A histidine on a β-strand, with a loop rich in glycine and proline running on just beyond it, marks the site addressed here on a bacterial isochorismatase hydrolase. The binder is a nanobody (VHH) of 117 residues. All structures and binding effects below come from computer modelling, and none has been measured.

Target sequence: MTDLKTLRSLSGLPPEPASLSGSGLVMIDLQNTYREGVMRLEGVEPAIREAQALLERARNAGIPVFHVRHDAGPGSPYDLTAAIGQISDEVAPREGEPVITKAYPSSFVGTDLQAQLEAAGVKDVILAGFMTHMCVNSTARSAFNLGFRPTVVASATATRALPGPDGATVPAAAVQAASLAALGDLFAVVAPDAAAIRG

Starting nanobody: QVQLQESGGGLVEAGGSLRLSCLGSGLISSFMTVGWFRQAPGKEREFVASIYTEVPDTNYADSVKGRFTISRDNAKNTVYLQMSSLKPEDTAVYYCAGSRFSGPQVWGQGTQVTVSS

Modelled complex:
């Protein structure tokens, strides 16, 4: 068995996922965009069900919940005026749960997410949503650099196959695994599923 | 910094046709989509049609399907809206907008379309 070191372990950062109580839940781009059409993801349906379960646990625990949605304008797959761009019904925001609209991959760029997390006293952030390699990745890296402690719930994320630098297809499973491994090297604790989140 | 400029608006009788143009100051292919929107007096701006800049996919609002056609000519750096069978309720200021996955939308100044009965 290889004894692989991470920058996280070498830096003495905690290996344990954030607990549910004491954390904020940030739901990232859980939009119909990723369930059909040109941006459909592999594994999206089980990932939404995991995100739904995690959301219900967060609500029952009374912790802060923040919903982030991507807006790429009307007529795009991220059209907030059309059904395709809506946050999915299974994970729909409730009264009192902020909805934050972004136009960049990071949920922190051009938004008030940082201020809202700080006002809620949140340092530990639990991340779920889409896409693993894109907005989840960018958001987790931003959160870490801003002094938050991110945990990514792997089973509540999904991605798709991408072209590699030689034009060969990188399968969705490889994109998923590599993206999460890279995040786990420093930026976040990667929990395998929602059951790994205590509380 | 691509800017968008609409042209081709004007006064037309019901049942008539107009072609609107949306010219980019730089490559329109730098956008993921370019769309047409309209705003009638006292109403919210509404989506009309959109086209992807690099694939043939298009989208239309239900109110214009079968009457309006969006197209592009990347060599001329232009997106078109061919409007046919115009109705008085199509009267509005028409805007084109370019959208990217990352970054703000870019809007044109608008062109007035008036359909007389």
């Amino acid at each position: 068995m290889t004894d692989l070191k991470t920058l996280r372990s070498l830096s003495g950062l905690p290996p344990e996922p954030a607990s549910l109580s004491g954390s904020g839940l940030v739901m990232i781009d859980l939009q119909n965009t990723y369930r059909e059409g040109v941006m459909r993801l592999e594994g999206v349906e089980p990932a939404i069900r995991e995100a739904q379960a995690l959301l219900e646990r967060a609500r029952n625990a009374g912790i802060p919940v923040f919903h982030v949605r991507h807006d790429a304008g009307p007529g795009s797959p991220y059209d907030l005026t059309a059904a395709i761009g809506q946050i999915s019904d299974e994970v729909a925001p409730r009264e009192g749960e902020p909805v934050i609209t972004k136009a960049y991959p990071s949920s922190f760029v051009g938004t008030d997410l940082q201020a809202q997390l700080e006002a809620a006293g949140v340092k530990d952030v639990i991340l779920a949503g889409f896409m693993t390699h894109m907005c989840v990745n960018s958001t987790a890296r931003s959160a870490f650099n801003l002094g938050f402690r991110p945990t990514v719930v792997a089973s509540a994320t999904a991605t798709r196959a991408l072209p590699g630098p030689d034009g060969a297809t990188v399968p969705a499973a490889a994109v998923q695994a590599a993206s999460l491994a890279a995040l786990g090297d420093l930026f976040a604790v990667v929990a395998p599923d929602a059951a790994a989140i205590r509380g | 910094q691509v800017q968008l400029q609409e042209s081709g608006g004007g006064l037309v009788e019901a049942g008539g046709s107009l072609r609107l143009s949306c010219l980019g100051s730089g490559l329109i292919s730098s956008f993921m989509t370019v769309g047409w929107f309209r705003q009638a007096p006292g109403k919210e701006r509404e989506f009309v049609a959109s086209i992807y800049t690099e694939v043939p996919d298009t989208n239309y609002a239900d109110s214009v399907k079968g009457r309006f056609t969006i197209s592009r000519d990347n060599a001329k750096n232009t997106v078109y809206l061919q409007m046919s069978s115009l109705k008085p309720e199509d009267t509005a200021v028409y805007y084109c907008a370019g959208s990217r996955f990352s970054g703000p939308q870019v809007w044109g100044q608008g062109t007035q379309v008036t359909v007389s009965s």

Numbering is sequential along each chain and follows no antibody scheme. The histidine is the target's His70, and the loop includes Ala72 to Tyr78. Mutations are always in the nanobody. Each design is built on and compared with the incumbent, the best design so far, which at first is the starting sequence.

## Design 1: M32A

Met32 in CDR1 packs against the target's Pro77. Shortening it to alanine is predicted to be deleterious, and the model cannot place the variant with confidence. A methyl group probably falls short of the proline ring that the long, nonpolar methionine reaches.

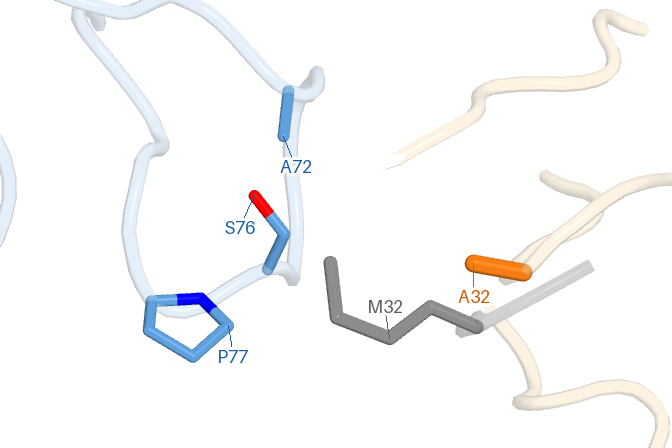
M32A beside the target's Ala72, Ser76 and Pro77, with the old side chain gray, the new one orange and target residues blue. Only one of the repeated predictions is pictured each time, with dashes for its possible hydrogen bonds; a bond that most other predictions lack is treated as absent in the text.

## Design 2: Y52R/S102R

Tyr52 in CDR2 rests on the target's Pro77, while Ser102 in CDR3 grazes target Ala103, Tyr104 and Pro105. Together the two arginines are predicted to be strongly deleterious. No reliable pose emerges. Long, charged side chains may suit these uncharged surfaces poorly, but either mutation could be responsible.

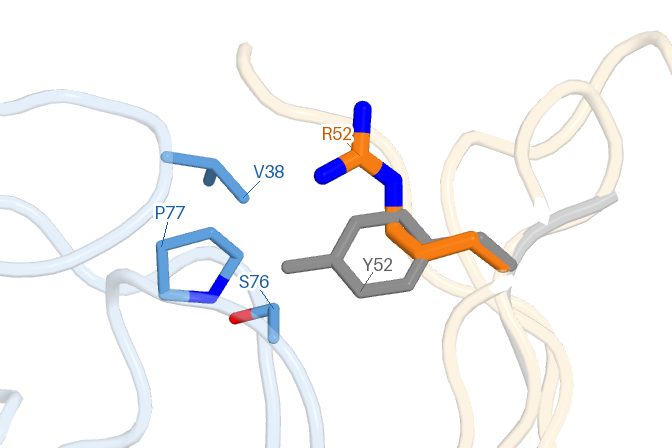
Y52R laid onto the earlier pose, with the target's Val38, Ser76 and Pro77.

## Design 3: D57N

Asp57 in CDR2 only brushes the target's Val38. The change to asparagine is predicted to be beneficial, and this design becomes the incumbent.

Asn57 packs against Val38. Elsewhere, the nanobody's Phe101 gains contact with target Pro105, and its Gln105 hydrogen-bonds to the backbone of target Pro74. A neutral amide is likely easier to settle against valine than a similarly sized carboxylate, which is costly to strip of water.

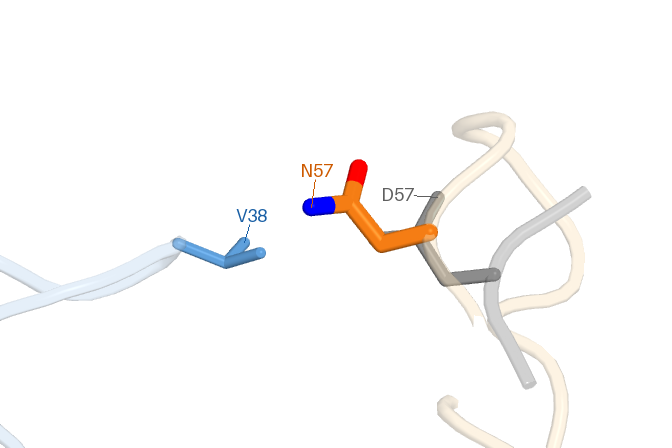
D57N next to the target's Val38.

## Design 4: F101K/P104I

Phe101 in CDR3 makes a backbone hydrogen bond to the target's His70 and packs among target His70, Tyr78, Pro105, Met134 and Cys135. The nanobody's Pro104 lightly touches target Tyr104. The predicted effect of the pair is strongly deleterious, leaving no trustworthy pose. Lysine would bring a charge into a largely nonpolar pocket, and losing the proline could also loosen CDR3.

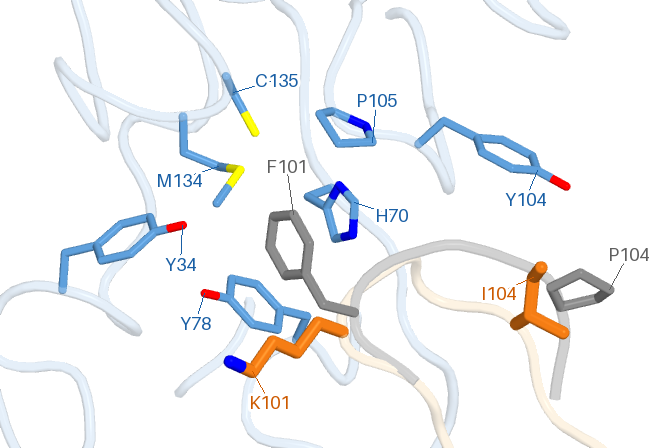
F101K/P104I laid onto the earlier pose, with target residues including His70, Tyr78, Tyr104 and Met134.

## Design 5: Q105S

Gln105 in CDR3 lies against the target's Gly73 and hydrogen-bonds to the backbone of target Pro74. Serine here is predicted to be strongly deleterious.

Ser105 makes no lasting contact, and the interface shifts. The nanobody's Phe47, Asn59 and Ser102 gain contacts, but its Asn57 leaves target Val38, its Ser99 loses a hydrogen bond to target Ala72, and its Phe101 leaves target Met134. Position 105 may need more bulk than serine offers to keep CDR3 seated.

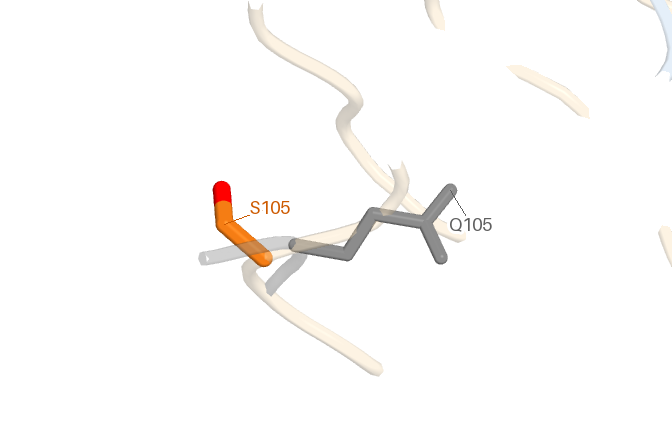
Q105S with the old binder laid onto the new pose and no target residue close enough to draw.

## Design 6: Y52T/F101W

In the incumbent, Tyr52 covers the target's Val38 and Pro77, and Phe101 occupies the pocket at target His70. This combination is predicted to be strongly deleterious, and its docking is uncertain. Threonine offers less packing surface, while tryptophan may be too large for the pocket despite being aromatic. The two effects cannot be separated.

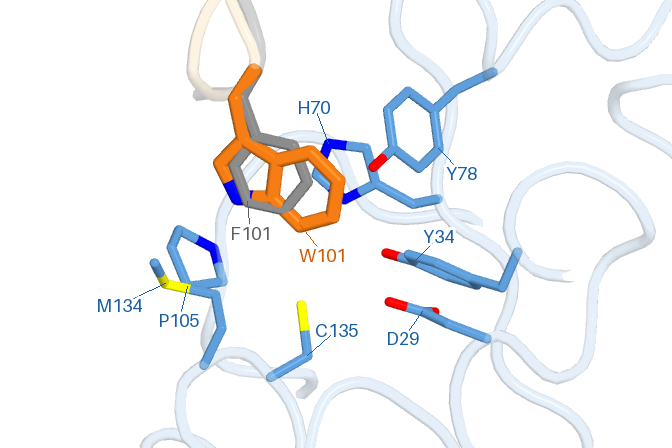
F101W with target residues including Tyr34, His70, Tyr78 and Met134.

## Design 7: Y52Q/F101D

The same two rings are replaced, Tyr52 on the target's Val38 and Pro77 and Phe101 in the His70 pocket. A strongly deleterious effect is predicted, with no dependable placement of the nanobody. Both positions trade nonpolar surface for polar groups, and burying aspartate beside the target's Met134 would plausibly be expensive.

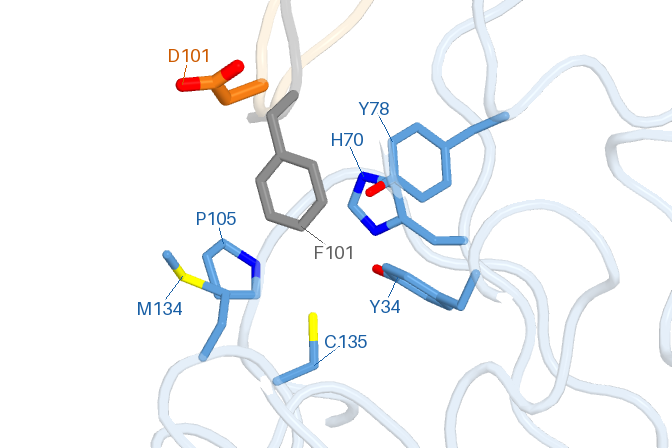
F101D laid onto the earlier pose, with target residues including His70, Tyr78, Met134 and Cys135.

## Design 8: S30R

Ser30 in CDR1 has no steady contact with the target. Arginine is predicted to be beneficial, so the incumbent now carries D57N/S30R.

Arg30 makes no steady contact either. The framework's Phe47 gains packing on target Pro74, while the nanobody's Gln105 loses its hydrogen bond to that residue. These contacts do not readily explain the gain, which may be indirect.

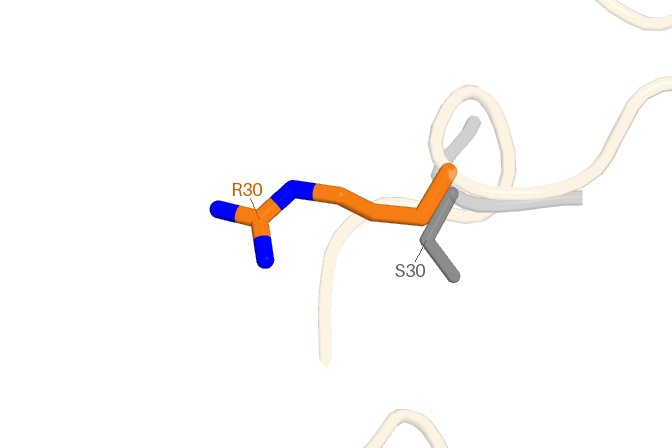
S30R, with no target residue close enough to draw.

## Design 9: R100W

Arg100 in CDR3 makes only glancing contact with the target's Ala72. Tryptophan in its place is predicted to be strongly deleterious, and the model finds no convincing pose. So slight a contact does not account for the loss. The position may instead help shape the loop that presents the neighbouring Phe101.

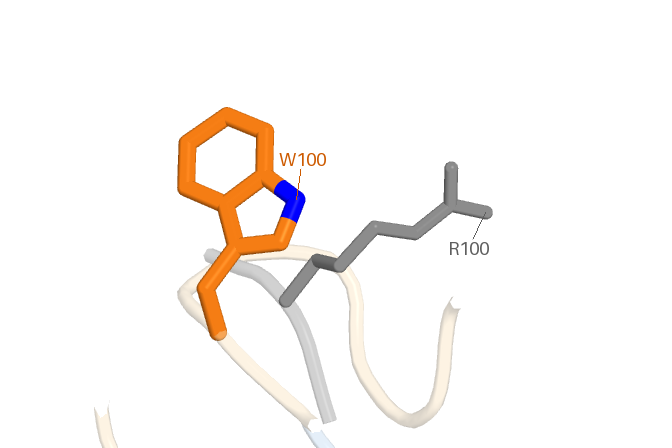
R100W, with no target residue near enough to be shown.

## Design 10: G103F

Gly103 in CDR3 forms a backbone-to-backbone hydrogen bond with the target's Ala103. The prediction for phenylalanine is strongly deleterious, with no secure pose. Glycine lets main chains approach closely and adopts conformations that other residues resist, so a large ring probably crowds the target or distorts the turn.

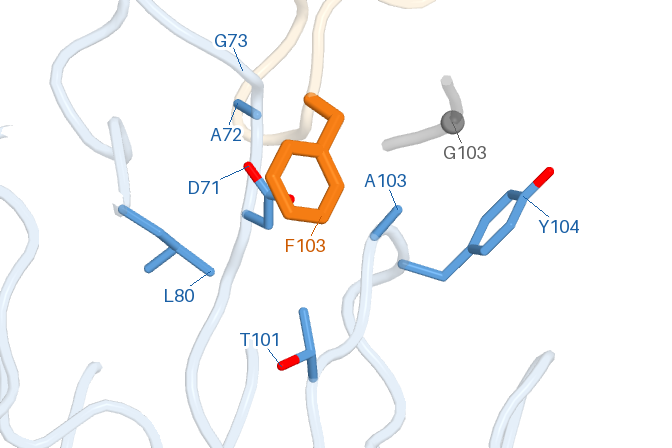
G103F laid onto the earlier pose, with target residues including Asp71, Ala72, Ala103 and Tyr104.

## Design 11: S99G/R100K

Ser99 in CDR3 hydrogen-bonds to the backbone of the target's Ala72, which the nanobody's Arg100 just skims. Changing both is predicted to be strongly deleterious.

Gly99 has no stable contact, and Lys100 still skims Ala72. The nanobody's Ser102 now packs on and hydrogen-bonds to target Ala103, while its Gly103 loses the bond there. Its Met32 and Phe101 also leave target Tyr78 and Met134, respectively. Losing the serine hydroxyl may let CDR3 slip, although lysine could contribute.

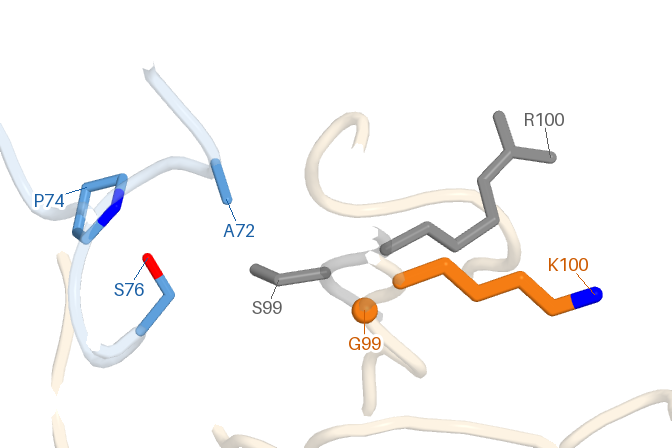
S99G/R100K near the target's Ala72, Pro74 and Ser76.

## Design 12: T33L/F101L

Thr33 in CDR1 sits at the edge of contact with the target's Gly75, Ser76 and Pro77, and Phe101 fills the pocket at target His70. The two leucines are predicted to be strongly deleterious, and the resulting pose is unreliable. Leucine may underfill the pocket at position 101, crowd the target's loop at position 33, or both.

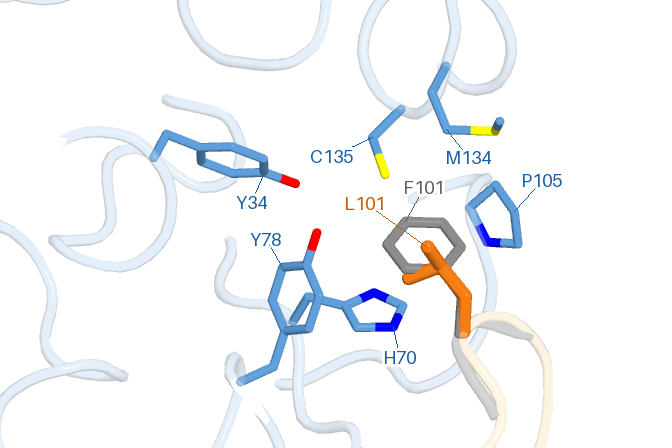
F101L with target residues including His70, Tyr78, Pro105 and Met134.

## Design 13: Y52I

Tyr52 spans the target's Val38 and Pro77. Isoleucine is predicted to be deleterious.

Ile52 keeps both contacts, and the nanobody's Thr33 gains packing on target Ser76, so no missing partner explains the result. A flat aromatic ring may simply fit against proline better than a branched aliphatic chain does.

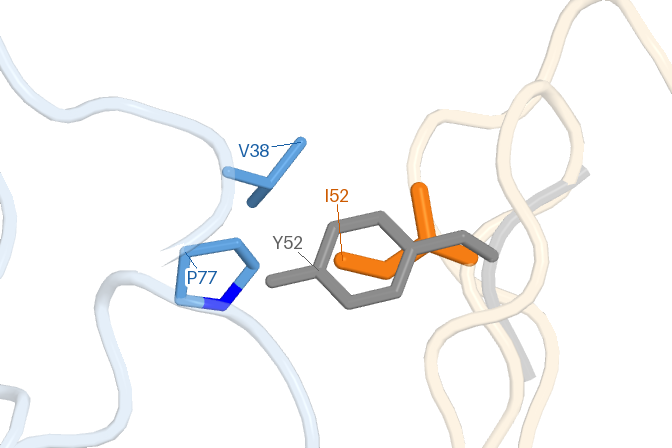
Y52I with the target's Val38 and Pro77.

## Design 14: R100G/F101L

Arg100 is in marginal contact with the target's Ala72, and Phe101 is in the pocket at target His70. For this pair the model predicts a strongly deleterious effect.

Gly100 grazes target His70 and Ala72. Leu101 packs on His70 and Tyr78, but lacks the backbone hydrogen bond and the contacts with target Pro105, Met134 and Cys135. New packing by the nanobody's Ser99 and Gln105 on target Ala72, and by its Pro104 on target Tyr104, does not compensate. Leucine appears to fill only part of the pocket, though glycine may also unsettle the loop.

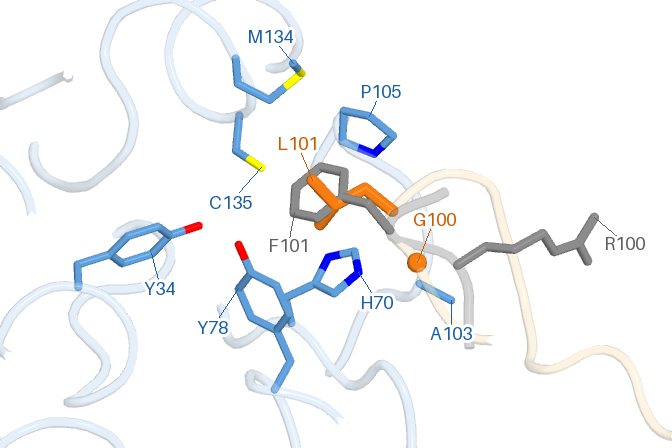
R100G/F101L with target residues including His70, Tyr78, Pro105, Met134 and Cys135.

## Design 15: T33F/Q105R

Thr33 lightly contacts the target's Gly75 to Pro77, and Gln105 packs against target Gly73. The double mutation is predicted to be strongly deleterious.

Phe33 packs on target Ser76, and Arg105 keeps Gly73 while hydrogen-bonding to the backbone of target Pro74. However, the nanobody's Met32 loses target Tyr78, its Ser50 loses packing on target Gly75, and its Ser99 loses the bond to target Ala72. The larger side chains may gain their own contacts by pushing the target's loop away from others.

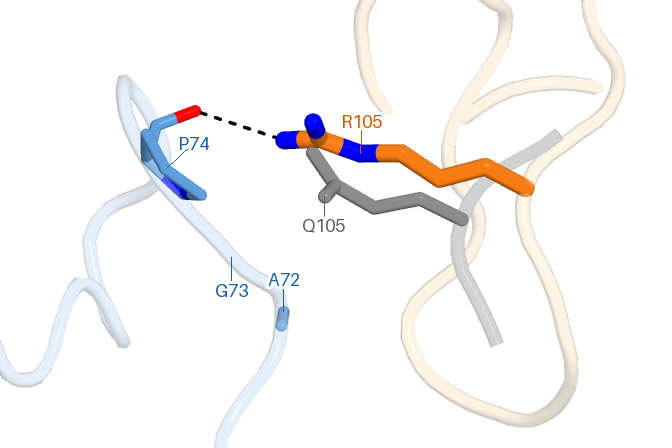
Q105R beside the target's Ala72, Gly73 and Pro74.

## Design 16: S50I

Ser50 in CDR2 packs against the target's Gly75 and hydrogen-bonds to its backbone. The swap to isoleucine is predicted to be deleterious.

Ile50 keeps the packing, but its side chain cannot hydrogen-bond. The nanobody's Phe47 loses target Pro74, while its Gln105 regains a bond to that backbone. A small hydroxyl-bearing residue seems the better partner for the exposed main chain of a glycine.

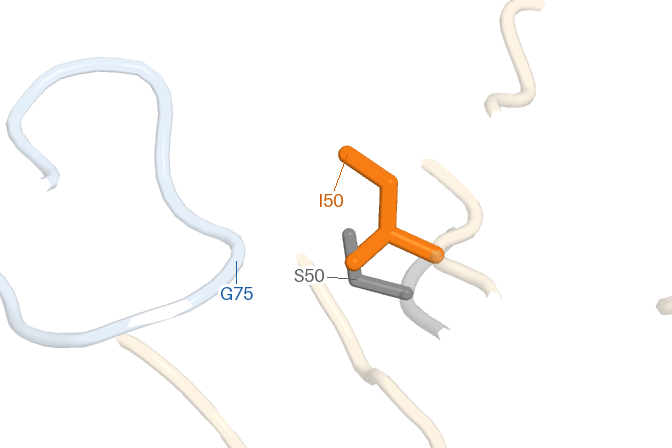
S50I against the target's Gly75.

## Design 17: M32L/F101R

Met32 lies on the target's Pro77 and Tyr78, and Phe101 sits in the pocket at target His70. The outcome is predicted to be strongly deleterious, with no well-defined pose. A charged arginine in the pocket is a plausible cause, but leucine's shorter reach at position 32 may matter too.

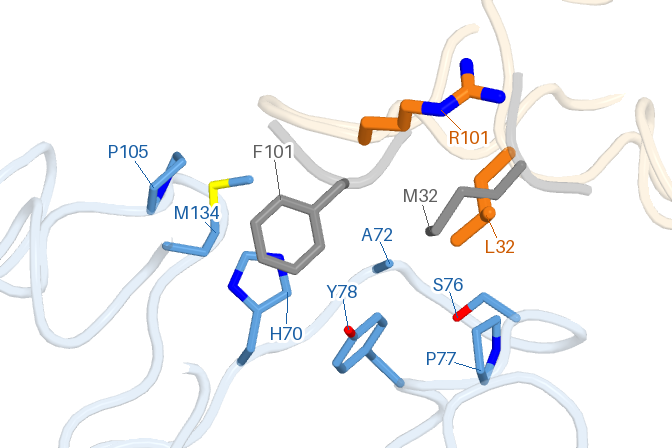
M32L/F101R with target residues including His70, Pro77, Tyr78 and Met134.

## Design 18: I28L/Q105L

Ile28 in CDR1 has no persistent target contact, and Gln105 packs against the target's Gly73. These two leucines are predicted to be beneficial, and the design replaces the incumbent.

Leu28 remains out of contact, Leu105 just touches target Ala72, and the nanobody's Asn59 gains a hydrogen bond to the backbone of target Gly75. That bond also appeared with Q105S, so it is unlikely to be the whole explanation. Leucine may preserve useful bulk at position 105, but neither mutation can be credited alone.

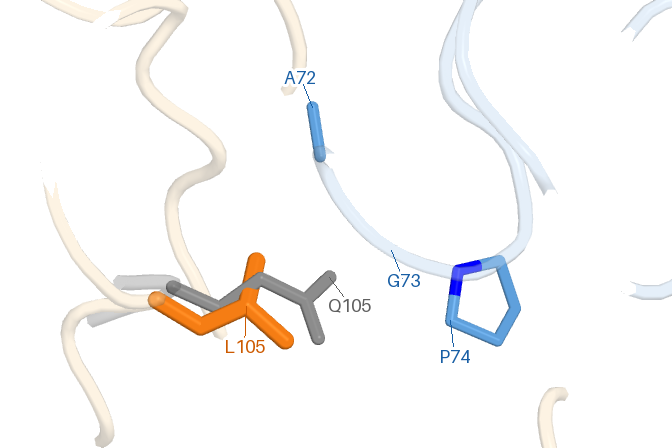
Q105L near the target's Ala72, Gly73 and Pro74.

## The resulting nanobody

The best design overall is design 18, carrying I28L/S30R/D57N/Q105L. Its predicted binding is far better than that of the start, and its interface is modelled with confidence.

Final sequence: QVQLQESGGGLVEAGGSLRLSCLGSGLLSRFMTVGWFRQAPGKEREFVASIYTEVPNTNYADSVKGRFTISRDNAKNTVYLQMSSLKPEDTAVYYCAGSRFSGPLVWGQGTQVTVSS

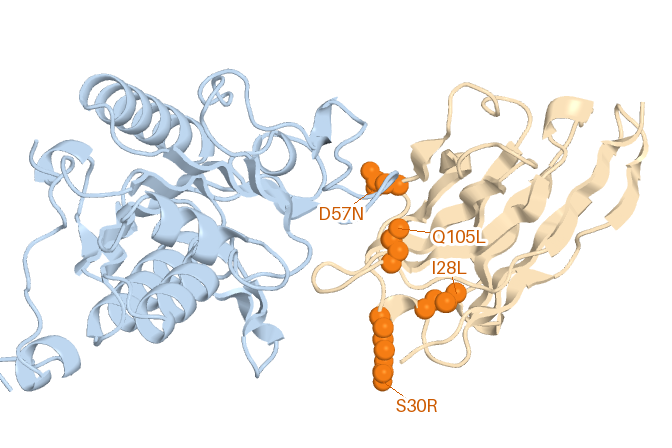
The final complex, with the target pale blue, the nanobody pale orange and the side chains that differ from the start as orange spheres.

## What this target wants

The predictions favor keeping Phe101 in the pocket formed by the target's His70, Tyr78, Pro105, Met134 and Cys135. Charged, smaller and larger replacements all fare badly, although each comes with a second mutation. In the same nanobody loop, they favor Ser99 bonded to target Ala72, Arg100 retained, and Gly103 against the backbone of target Ala103. The nanobody's Ser102 packs on target Pro105.

Along the target's loop, the modelled preference is for nonpolar cover on the prolines and small polar partners for the backbone. The nanobody's long Met32 and aromatic Tyr52 cover Pro77, its framework Phe37 and Phe47 meet Pro74, and its Ser50 and Asn59 hydrogen-bond to Gly75.

The predicted gains come from the margins of the interface: neutral asparagine at nanobody position 57, arginine at 30, and leucines together at 28 and 105. The predictions argue against shrinking position 32 to alanine or 105 to serine, adding bulk at 50, 103 or perhaps 33, and placing charge in the His70 pocket.